# Mutating an antibody Fv against HypA

The target is the hydrogenase maturation nickel metallochaperone HypA, from the Terrabacteria group.

Target sequence: MHELAAAQDVLKVVLETAQAQRARRVTAISLKVGRLYAIDQIESLIAALASGTIAEGARLEIEAVPGPGLAVESLEVE

Starting Fv, with VH and VL each numbered sequentially: VH: EVQLQQSGPELVKPGASVKVSCKASGYTFTDKAQYWVKQNHGESLEWIAYILLDTGYAFYNQKFQGKATVTLDKSSSTAFMHLNSLTSEDSAVYYCARFTRANNFWGQGTLVTVSA VL: QAVVTQESALTTSPGETVTLTCRSSTGAIDGVNSVNWVQEKPDHLFSGLIGVNFDRAPGVPARFSGSLTGDKAVLTITGAQTEDEAIYFCALTFLGYYVFGGGTKLTVL

Every structure and binding outcome here is a computed prediction, with no experimental measurement behind it.

## VH Lys32→Leu and Thr100→Gln

This mutant is predicted to be a step back from the starting design, which remains the incumbent. In CDR-H1, Lys32 lies against target Ala47 and Ala48, whereas the shorter, branched leucine keeps only Ala47. Gln100 in CDR-H3 merely grazes target Glu56. VL Leu95 also loses its backbone hydrogen bond to target Gln8, and new contacts elsewhere apparently do not compensate.

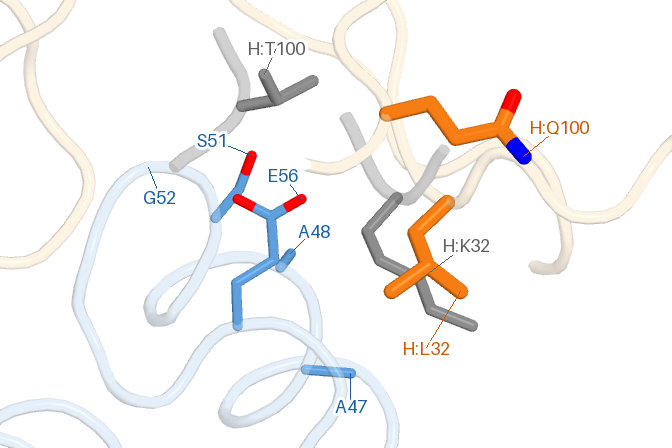
VH Lys32→Leu and Thr100→Gln beside target Ala47, Ala48 and Glu56, with old side chains gray, new ones orange and target residues blue. Throughout, dashed lines are the polar contacts of just the one model drawn; the text counts only contacts that most of the models share.

## VH Thr100→Val and VL Gly96→Met

These mutations likely make the Fv a far looser binder than the incumbent, and they are dropped. Both original residues only skim the target, VH Thr100 at Gly52 and Glu56 and VL Gly96 at Leu49. The mutant cannot be placed reliably on HypA, so there are no new contacts to explain the result.

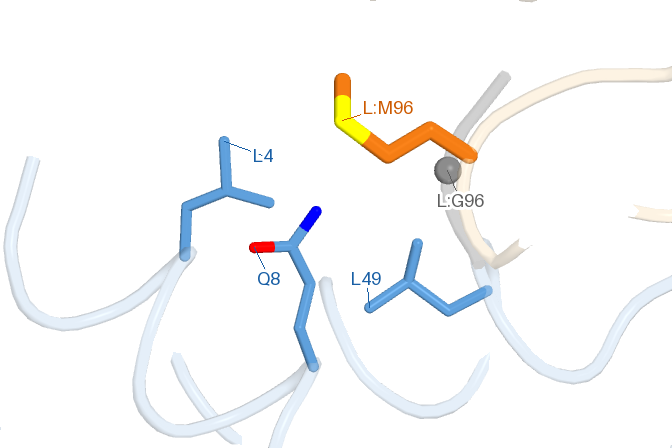
VL Gly96→Met with target Leu4, Gln8 and Leu49.

## VL Asn53→Met and Phe94→Tyr

The computed verdict on this pair is improved binding, and the mutant becomes the incumbent. In CDR-L2, Asn53 hydrogen-bonds to the backbone of target Arg24; methionine instead lays its flexible, nonpolar side chain against target Arg24 and Ile54. Position 94 in CDR-L3 stays peripheral, brushing target Lys12 in place of Gln8, but nearby VL Tyr97 gains a hydrogen bond to target Gln8. Either mutation could account for the gain.

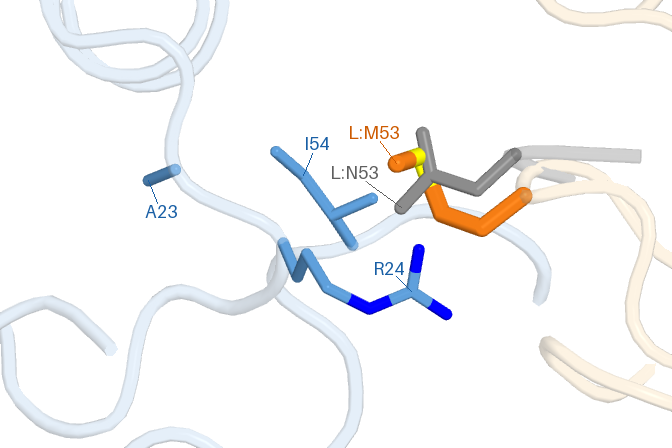
VL Asn53→Met with target Ala23, Arg24 and Ile54.

## VH Thr55→Gln and VL Leu95→Val

Bearing these mutations, the Fv is predicted to bind less strongly, so the incumbent stays. VH Gln55 reaches further than threonine, hydrogen-bonding to the side chain and backbone of target Ser44 and touching Leu45. However, VL Leu95 spans target Gln8, Leu11 and Lys12 and makes a backbone hydrogen bond to Gln8, while the shorter valine retains only Leu11. The loss on this helix plausibly outweighs the new polar contacts.

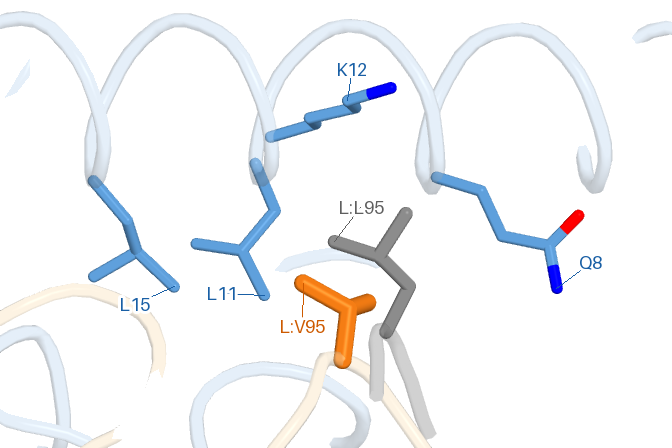
VL Leu95→Val with target Gln8, Leu11, Lys12 and Leu15.

## VH Ala33→Leu and Thr100→Ile

This mutant is expected to stick to HypA worse than the incumbent and is set aside. Leu33 turns alanine's glancing contact with target Ala48 into real packing, while Ile100 remains as marginal as threonine. Elsewhere, VH Thr30 loses its backbone hydrogen bond to target Ser51 and its contact with Glu56. The extra bulk may shift CDR-H1 off that target loop.

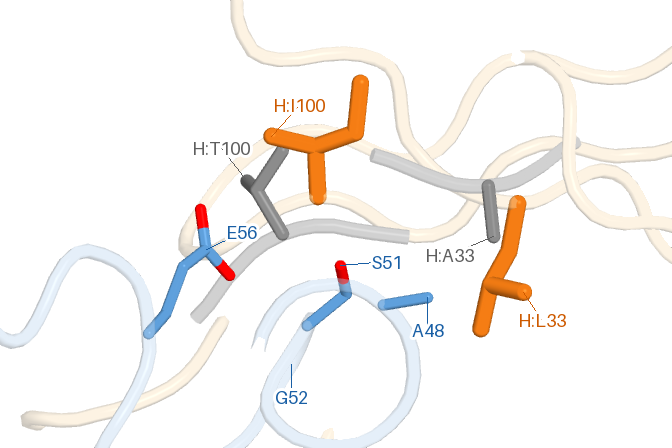
VH Ala33→Leu and Thr100→Ile with target Ala48, Ser51, Gly52 and Glu56.

## VH Thr55→Gln, Tyr57→Glu and Thr100→Lys, with VL Tyr97→Phe

The prediction for this set is a regression, and none of it is kept. VL Phe97 lacks the tyrosine hydroxyl, and the hydrogen bond to target Gln8 disappears. VH Glu57 gives up the aromatic ring's packing against target Gln41, while VH Gln55 and Lys100 hardly engage. The bonds Gln55 makes to target Ser44 in the earlier mutant are absent, which shows how much a contact depends on its surroundings.

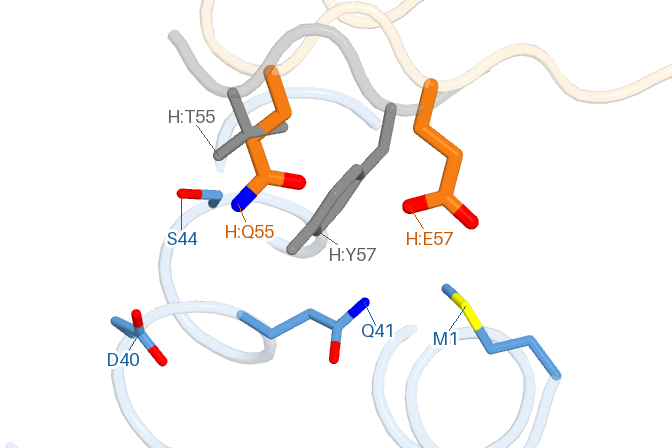
VH Tyr57→Glu and Thr55→Gln with target Met1, Asp40, Gln41 and Ser44.

## VH Ala33→Ser, Thr100→Ser and Arg101→Tyr, with VL Tyr97→Val

Together these are predicted to make a looser binder, leaving the incumbent in place. VH Arg101 holds a positive charge close to target Arg25. Tyrosine removes that pairing while still lying against target Arg25 and Glu56, which looks chemically sensible. But the serines add little, VL Val97 cannot reproduce the hydrogen bond to target Gln8, and VH Thr30 loses its contacts. Such losses could mask a useful mutation.

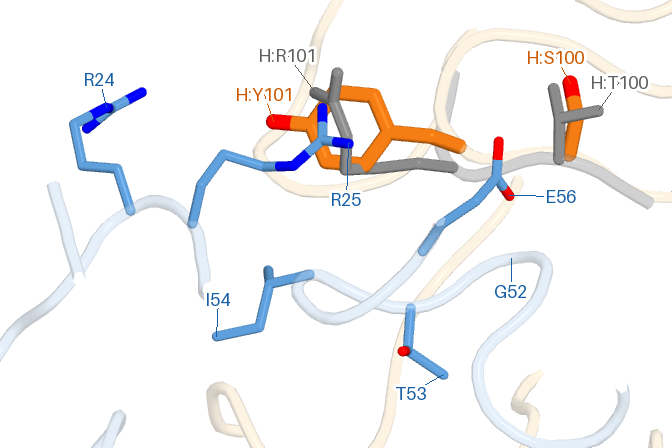
VH Arg101→Tyr and Thr100→Ser with target Arg25, Gly52, Ile54 and Glu56.

## VH Phe59→Trp and Arg101→Ile

The modelled verdict is greatly reduced binding, and both mutations are discarded. Phe59 in CDR-H2 bridges target Met1, Leu4 and Leu45; the larger tryptophan sits on Leu45 and Leu49 instead. Ile101 keeps the backbone hydrogen bond to target Glu56 but no longer covers Arg25. VH Thr30 and Lys32 lose contacts too, so the cost may be spread over several loops.

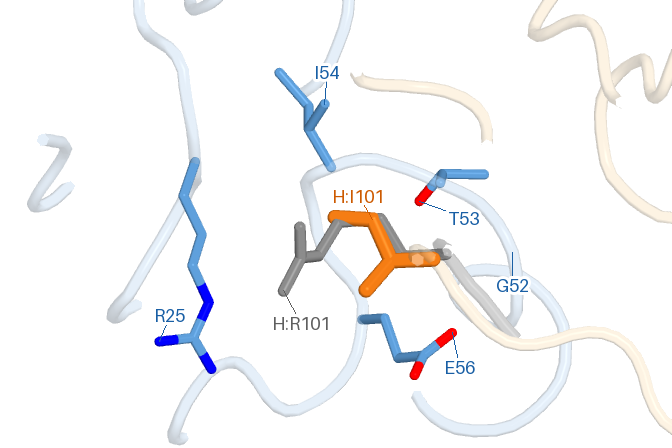
VH Arg101→Ile with target Arg25, Thr53, Ile54 and Glu56.

## VH Ala33→Ser and Arg101→Phe, with VL Gly96→Lys and Tyr97→Leu

Carrying this set, the Fv binds less strongly in the prediction, and the incumbent holds. VH Phe101 rests against target Arg25, Ile54 and Glu56, and VH Ser33 stays marginal. Unlike glycine, VL Lys96 packs against target Leu49 and hydrogen-bonds to Ser51. Against these gains, the hydrogen bonds from VL Tyr97 to target Gln8 and from VH Thr30 to target Ser51 vanish again, and they may matter more.

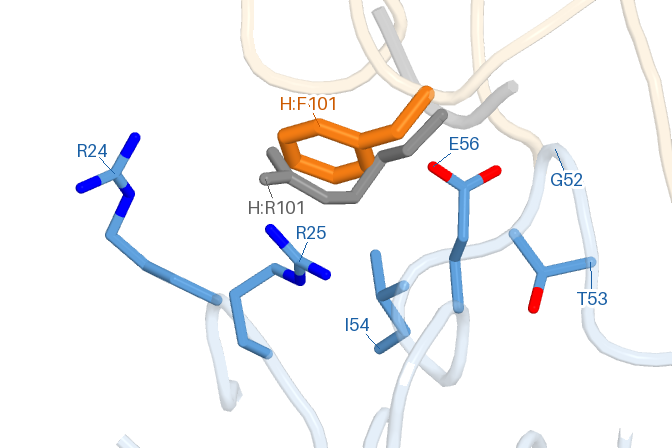
VH Arg101→Phe with target Arg25, Thr53, Ile54 and Glu56.

## VL Gly31→Asn and Leu95→Lys

With these in place, the Fv is expected to bind far worse, and neither is retained. Gly31 in CDR-L1 lies just within reach of target Leu15 and Gln19, while Leu95 covers target Gln8, Leu11 and Lys12. Lysine would put a positive charge near that leucine and lysine on the target. This is a possible cause only, since the mutant has no dependable modelled complex.

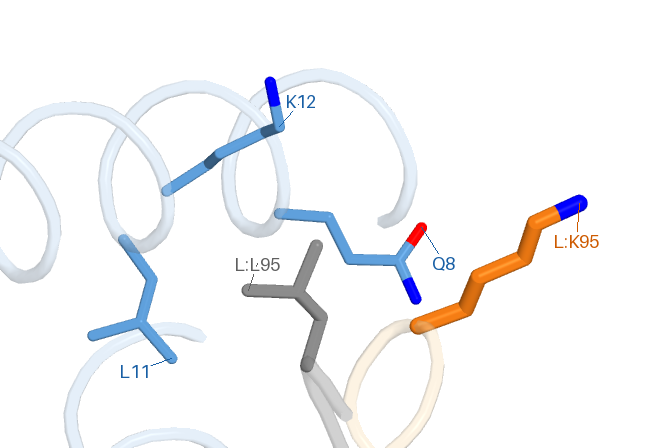
VL Leu95→Lys laid onto the incumbent's pose, with target Gln8, Leu11 and Lys12.

## VH Lys32→Ser, Leu52→His and Arg101→Tyr, with VL Met53→Asn

This mutant is predicted to stick better than the incumbent and takes its place. VH Tyr101 replaces the like-charge pairing with a hydrogen bond to target Arg25 and still packs against Arg25 and Glu56. The small VH Ser32 withdraws from target Ala47 and Ala48, and VH His52 takes over that patch, leaving leucine's former partner, target Leu45.

New hydrogen bonds link the VH Ala33 backbone to target Ser51 and VH Tyr50 to the backbone of target Ala48, although the VH Thr30 contacts go. VL position 53 reverts to asparagine and now only skims target Arg24 and Ile54. Since Arg101→Tyr also appears in a losing mutant, the credit belongs to the combination.

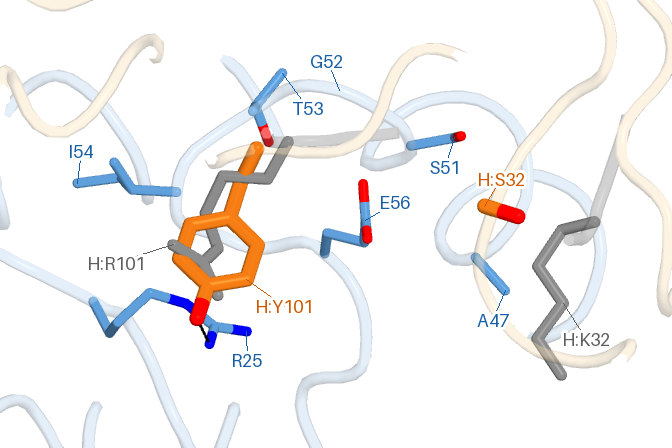
VH Arg101→Tyr and Lys32→Ser with target Arg25, Ala47, Ser51 and Glu56.

## VH Phe29→Tyr and VL Tyr98→Phe

This pair is a predicted improvement, and both mutations pass into the incumbent. VH Phe29 has no lasting contact with HypA, but tyrosine packs against target Glu56 and hydrogen-bonds to it, as suits a hydroxyl near a carboxylate. VL position 98 stays off the target with either ring, while VL Val52 gains contacts with target Gly52 and Ile54. Tyr29 is the more obvious explanation, though an indirect effect of Phe98 cannot be excluded.

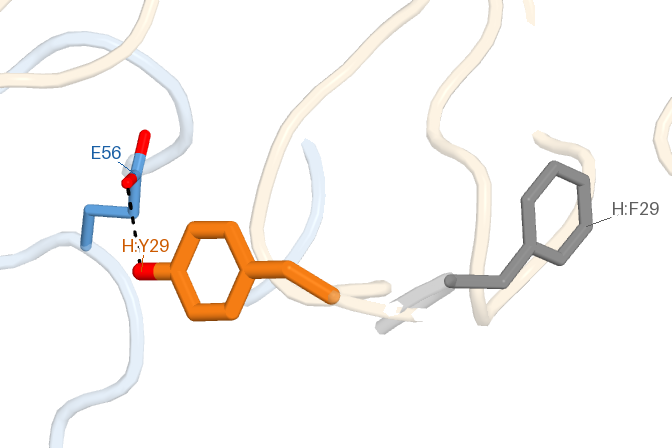
VH Phe29→Tyr with target Glu56.

## VH Ser32→Asp and Tyr50→Thr, with VL Ser34→Glu and Tyr94→Arg

These mutations are predicted to make a far looser binder and are rejected. No trustworthy pose emerges, so only the old contacts offer clues. VH Asp32 would sit near target Glu56 and VL Arg94 near target Lys12, both pairings of like charges. VH Thr50 is probably too short for tyrosine's bond to the target Ala48 backbone, and VL Glu34 adds bulk and charge where serine meets target Thr53.

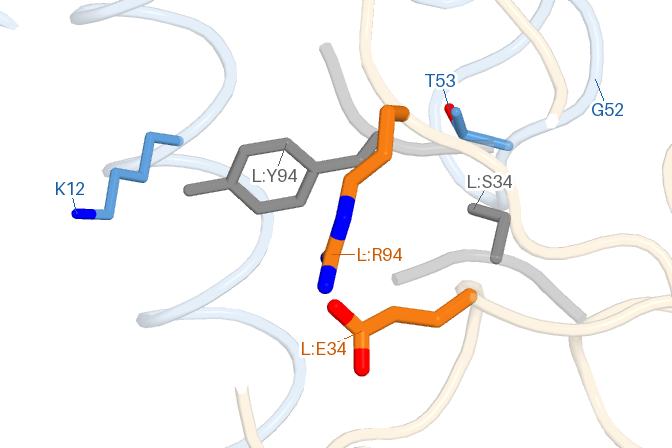
VL Ser34→Glu and Tyr94→Arg laid onto the incumbent's pose, with target Lys12, Gly52 and Thr53.

## VH Phe59→Val and Tyr101→Asp

The computed verdict here is reduced binding, so the incumbent is unchanged. Aspartate might seem a natural partner for target Arg25, yet Asp101 makes no stable contact and forfeits tyrosine's hydrogen bond and packing. It may be too short, or repelled by target Glu56. Val59 likewise only brushes target Leu49, where phenylalanine now covers Ala48 and Leu49.

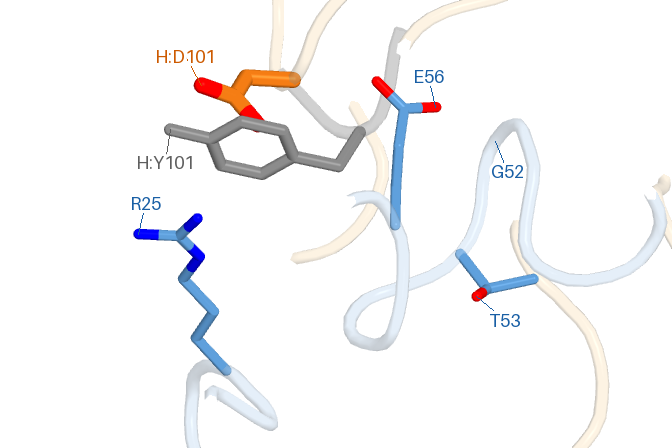
VH Tyr101→Asp with target Arg25, Gly52, Thr53 and Glu56.

## VH Tyr29→Gly and Tyr35→Phe, with VL Asp30→Tyr and Asn53→Gly

Bearing this set, the Fv is modelled to bind far less strongly, and the mutant is dropped. VH Gly29 erases tyrosine's hydrogen bond and packing with target Glu56, and VH Tyr101 slips off that residue too. VH Phe35 and VL Gly53 lose only faint contacts, and VL Tyr30 grazes target Gln19 as aspartate does. Releasing Glu56 is a plausible cause, and the glycines may also make their loops floppier.

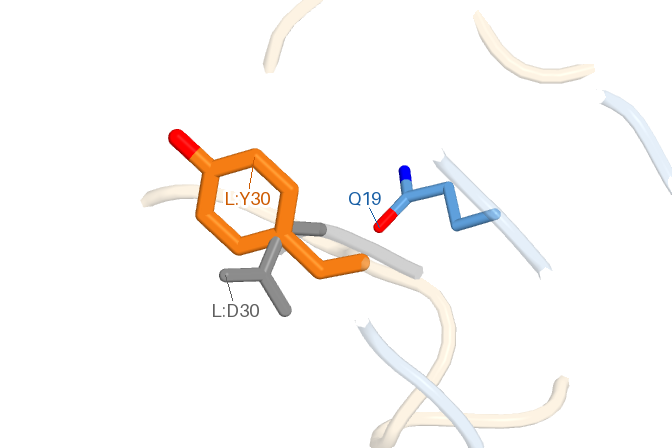
VL Asp30→Tyr with target Gln19.

## VH Tyr57→Val and VL Gly96→Tyr

The Fv with this pair is expected to hold HypA less well than the incumbent, which stays. VH Val57 keeps target Ser44 and trades Leu45 for Ala48, while VL Tyr96 packs against target Leu49, which glycine scarcely reaches. However, VL Ser34 loses target Thr53, and VL Val52 loses target Gly52 and Ile54. Filling one gap may push VL away from the neighboring target loop.

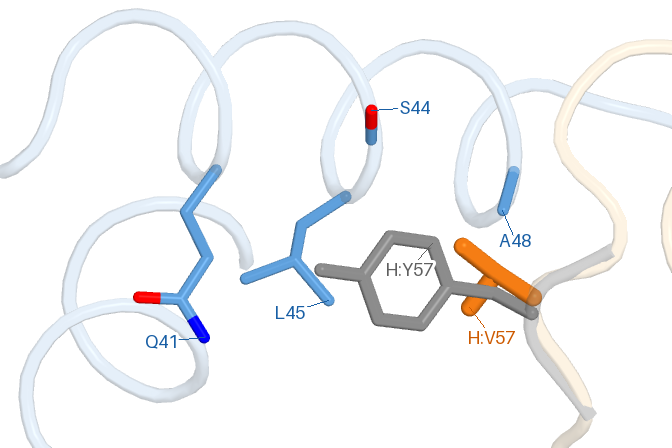
VH Tyr57→Val with target Gln41, Ser44, Leu45 and Ala48.

## VL Val32→Ile, Ser34→Glu, Asn36→Asp and Tyr94→Phe

With these in place, predicted binding is far worse, and none is carried forward. In the incumbent, Val32 nestles against target Lys12, Leu15 and Glu16, Ser34 meets target Thr53, and Asn36 and Tyr94 are peripheral. The mutant's placement is too uncertain to read contacts from. Ser34→Glu is shared with an earlier large loss, which makes it a suspect, but it is never tested alone.

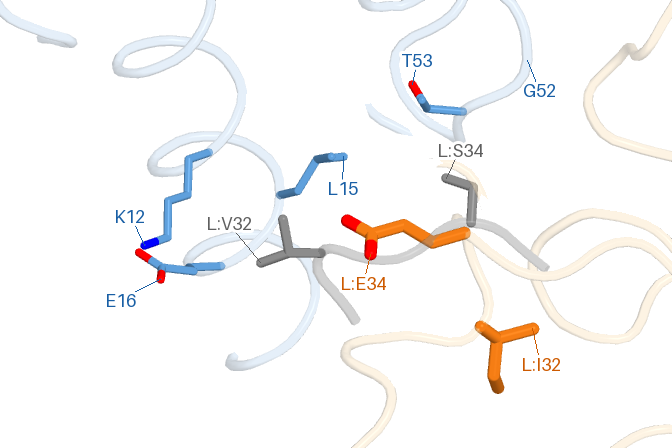
VL Val32→Ile and Ser34→Glu laid onto the incumbent's pose, with target Lys12, Leu15, Glu16 and Thr53.

## VH Asp31→Glu, Tyr50→His and Tyr101→Ala, with VL Leu95→Pro

This set is computed to be a regression from the incumbent and is not kept. VH Glu31 preserves the contact with target Gly57, but VH His50 loses the bond to the target Ala48 backbone, and VH Ala101 hardly reaches target Arg25 or Glu56. VL Pro95 finds nonpolar partners in target Leu11, Leu15 and Leu49 but loses the backbone bond to Gln8, perhaps because proline has no amide hydrogen. The new packing apparently cannot replace these bonds.

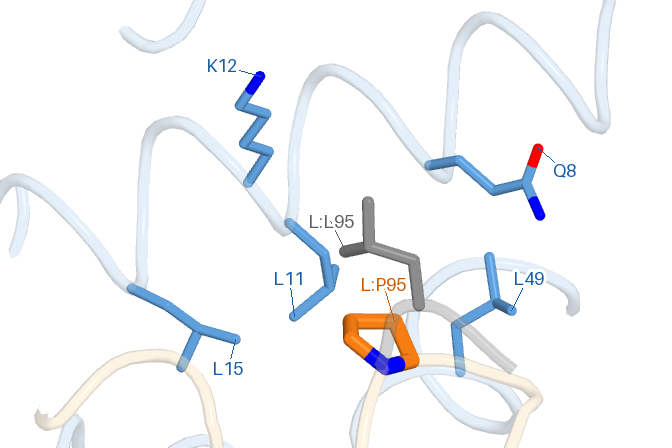
VL Leu95→Pro with target Gln8, Leu11, Lys12, Leu15 and Leu49.

## The resulting design and what HypA wants

The best design is the incumbent established by VH Phe29→Tyr and VL Tyr98→Phe. It also carries VH Lys32→Ser, Leu52→His and Arg101→Tyr, plus VL Phe94→Tyr. It is predicted to bind far better than the starting Fv, and its interface is modelled with confidence.

Final sequence: VH: EVQLQQSGPELVKPGASVKVSCKASGYTYTDSAQYWVKQNHGESLEWIAYIHLDTGYAFYNQKFQGKATVTLDKSSSTAFMHLNSLTSEDSAVYYCARFTYANNFWGQGTLVTVSA VL: QAVVTQESALTTSPGETVTLTCRSSTGAIDGVNSVNWVQEKPDHLFSGLIGVNFDRAPGVPARFSGSLTGDKAVLTITGAQTEDEAIYFCALTYLGYFVFGGGTKLTVL

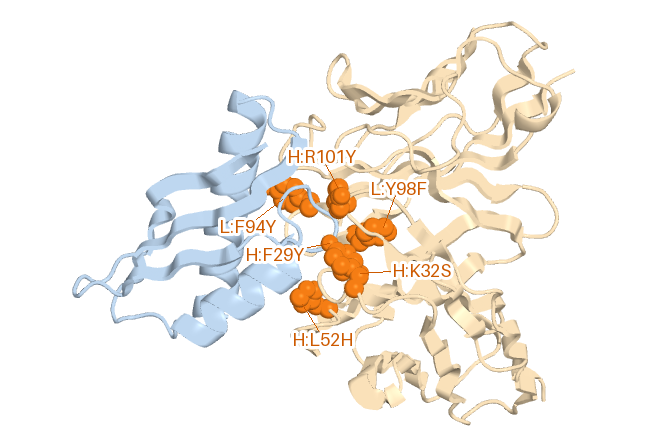
The whole final complex, with the target pale blue, the binder pale orange and side chains that differ from the start as orange spheres.

Around target Arg25 and Glu56, the predictions favor neutral aromatic side chains that can also hydrogen-bond, namely tyrosines at VH 29 and 101. Along the target helix from Ser44 to Leu49, they favor the rings of VH Tyr50, His52, Tyr57 and Phe59, with a small serine at VH 32 and the VH Ala33 backbone bonding to target Ser51.

On the target helix from Gln8 to Gln19, they favor aliphatic packing by VL Leu95 and Val32, supported by backbone hydrogen bonds from VL Leu95 and Gly31. VL Ser34 and Val52 fit compactly against the target loop around Thr53, and VL Asp55 supplies a negative charge for a salt bridge with target Arg24.

The predictions disfavor mutants that put glutamate at VL 34, shrink the contacting VH aromatics, enlarge VL Gly96, or replace VL Leu95, VL Tyr97 or VH Thr100, although Thr100's sparse contacts do not explain its pattern. Every mutation comes with others, so these preferences are inferences. Across them, the predictions favor keeping both helices and the loop engaged over adding a contact in one place at the expense of another.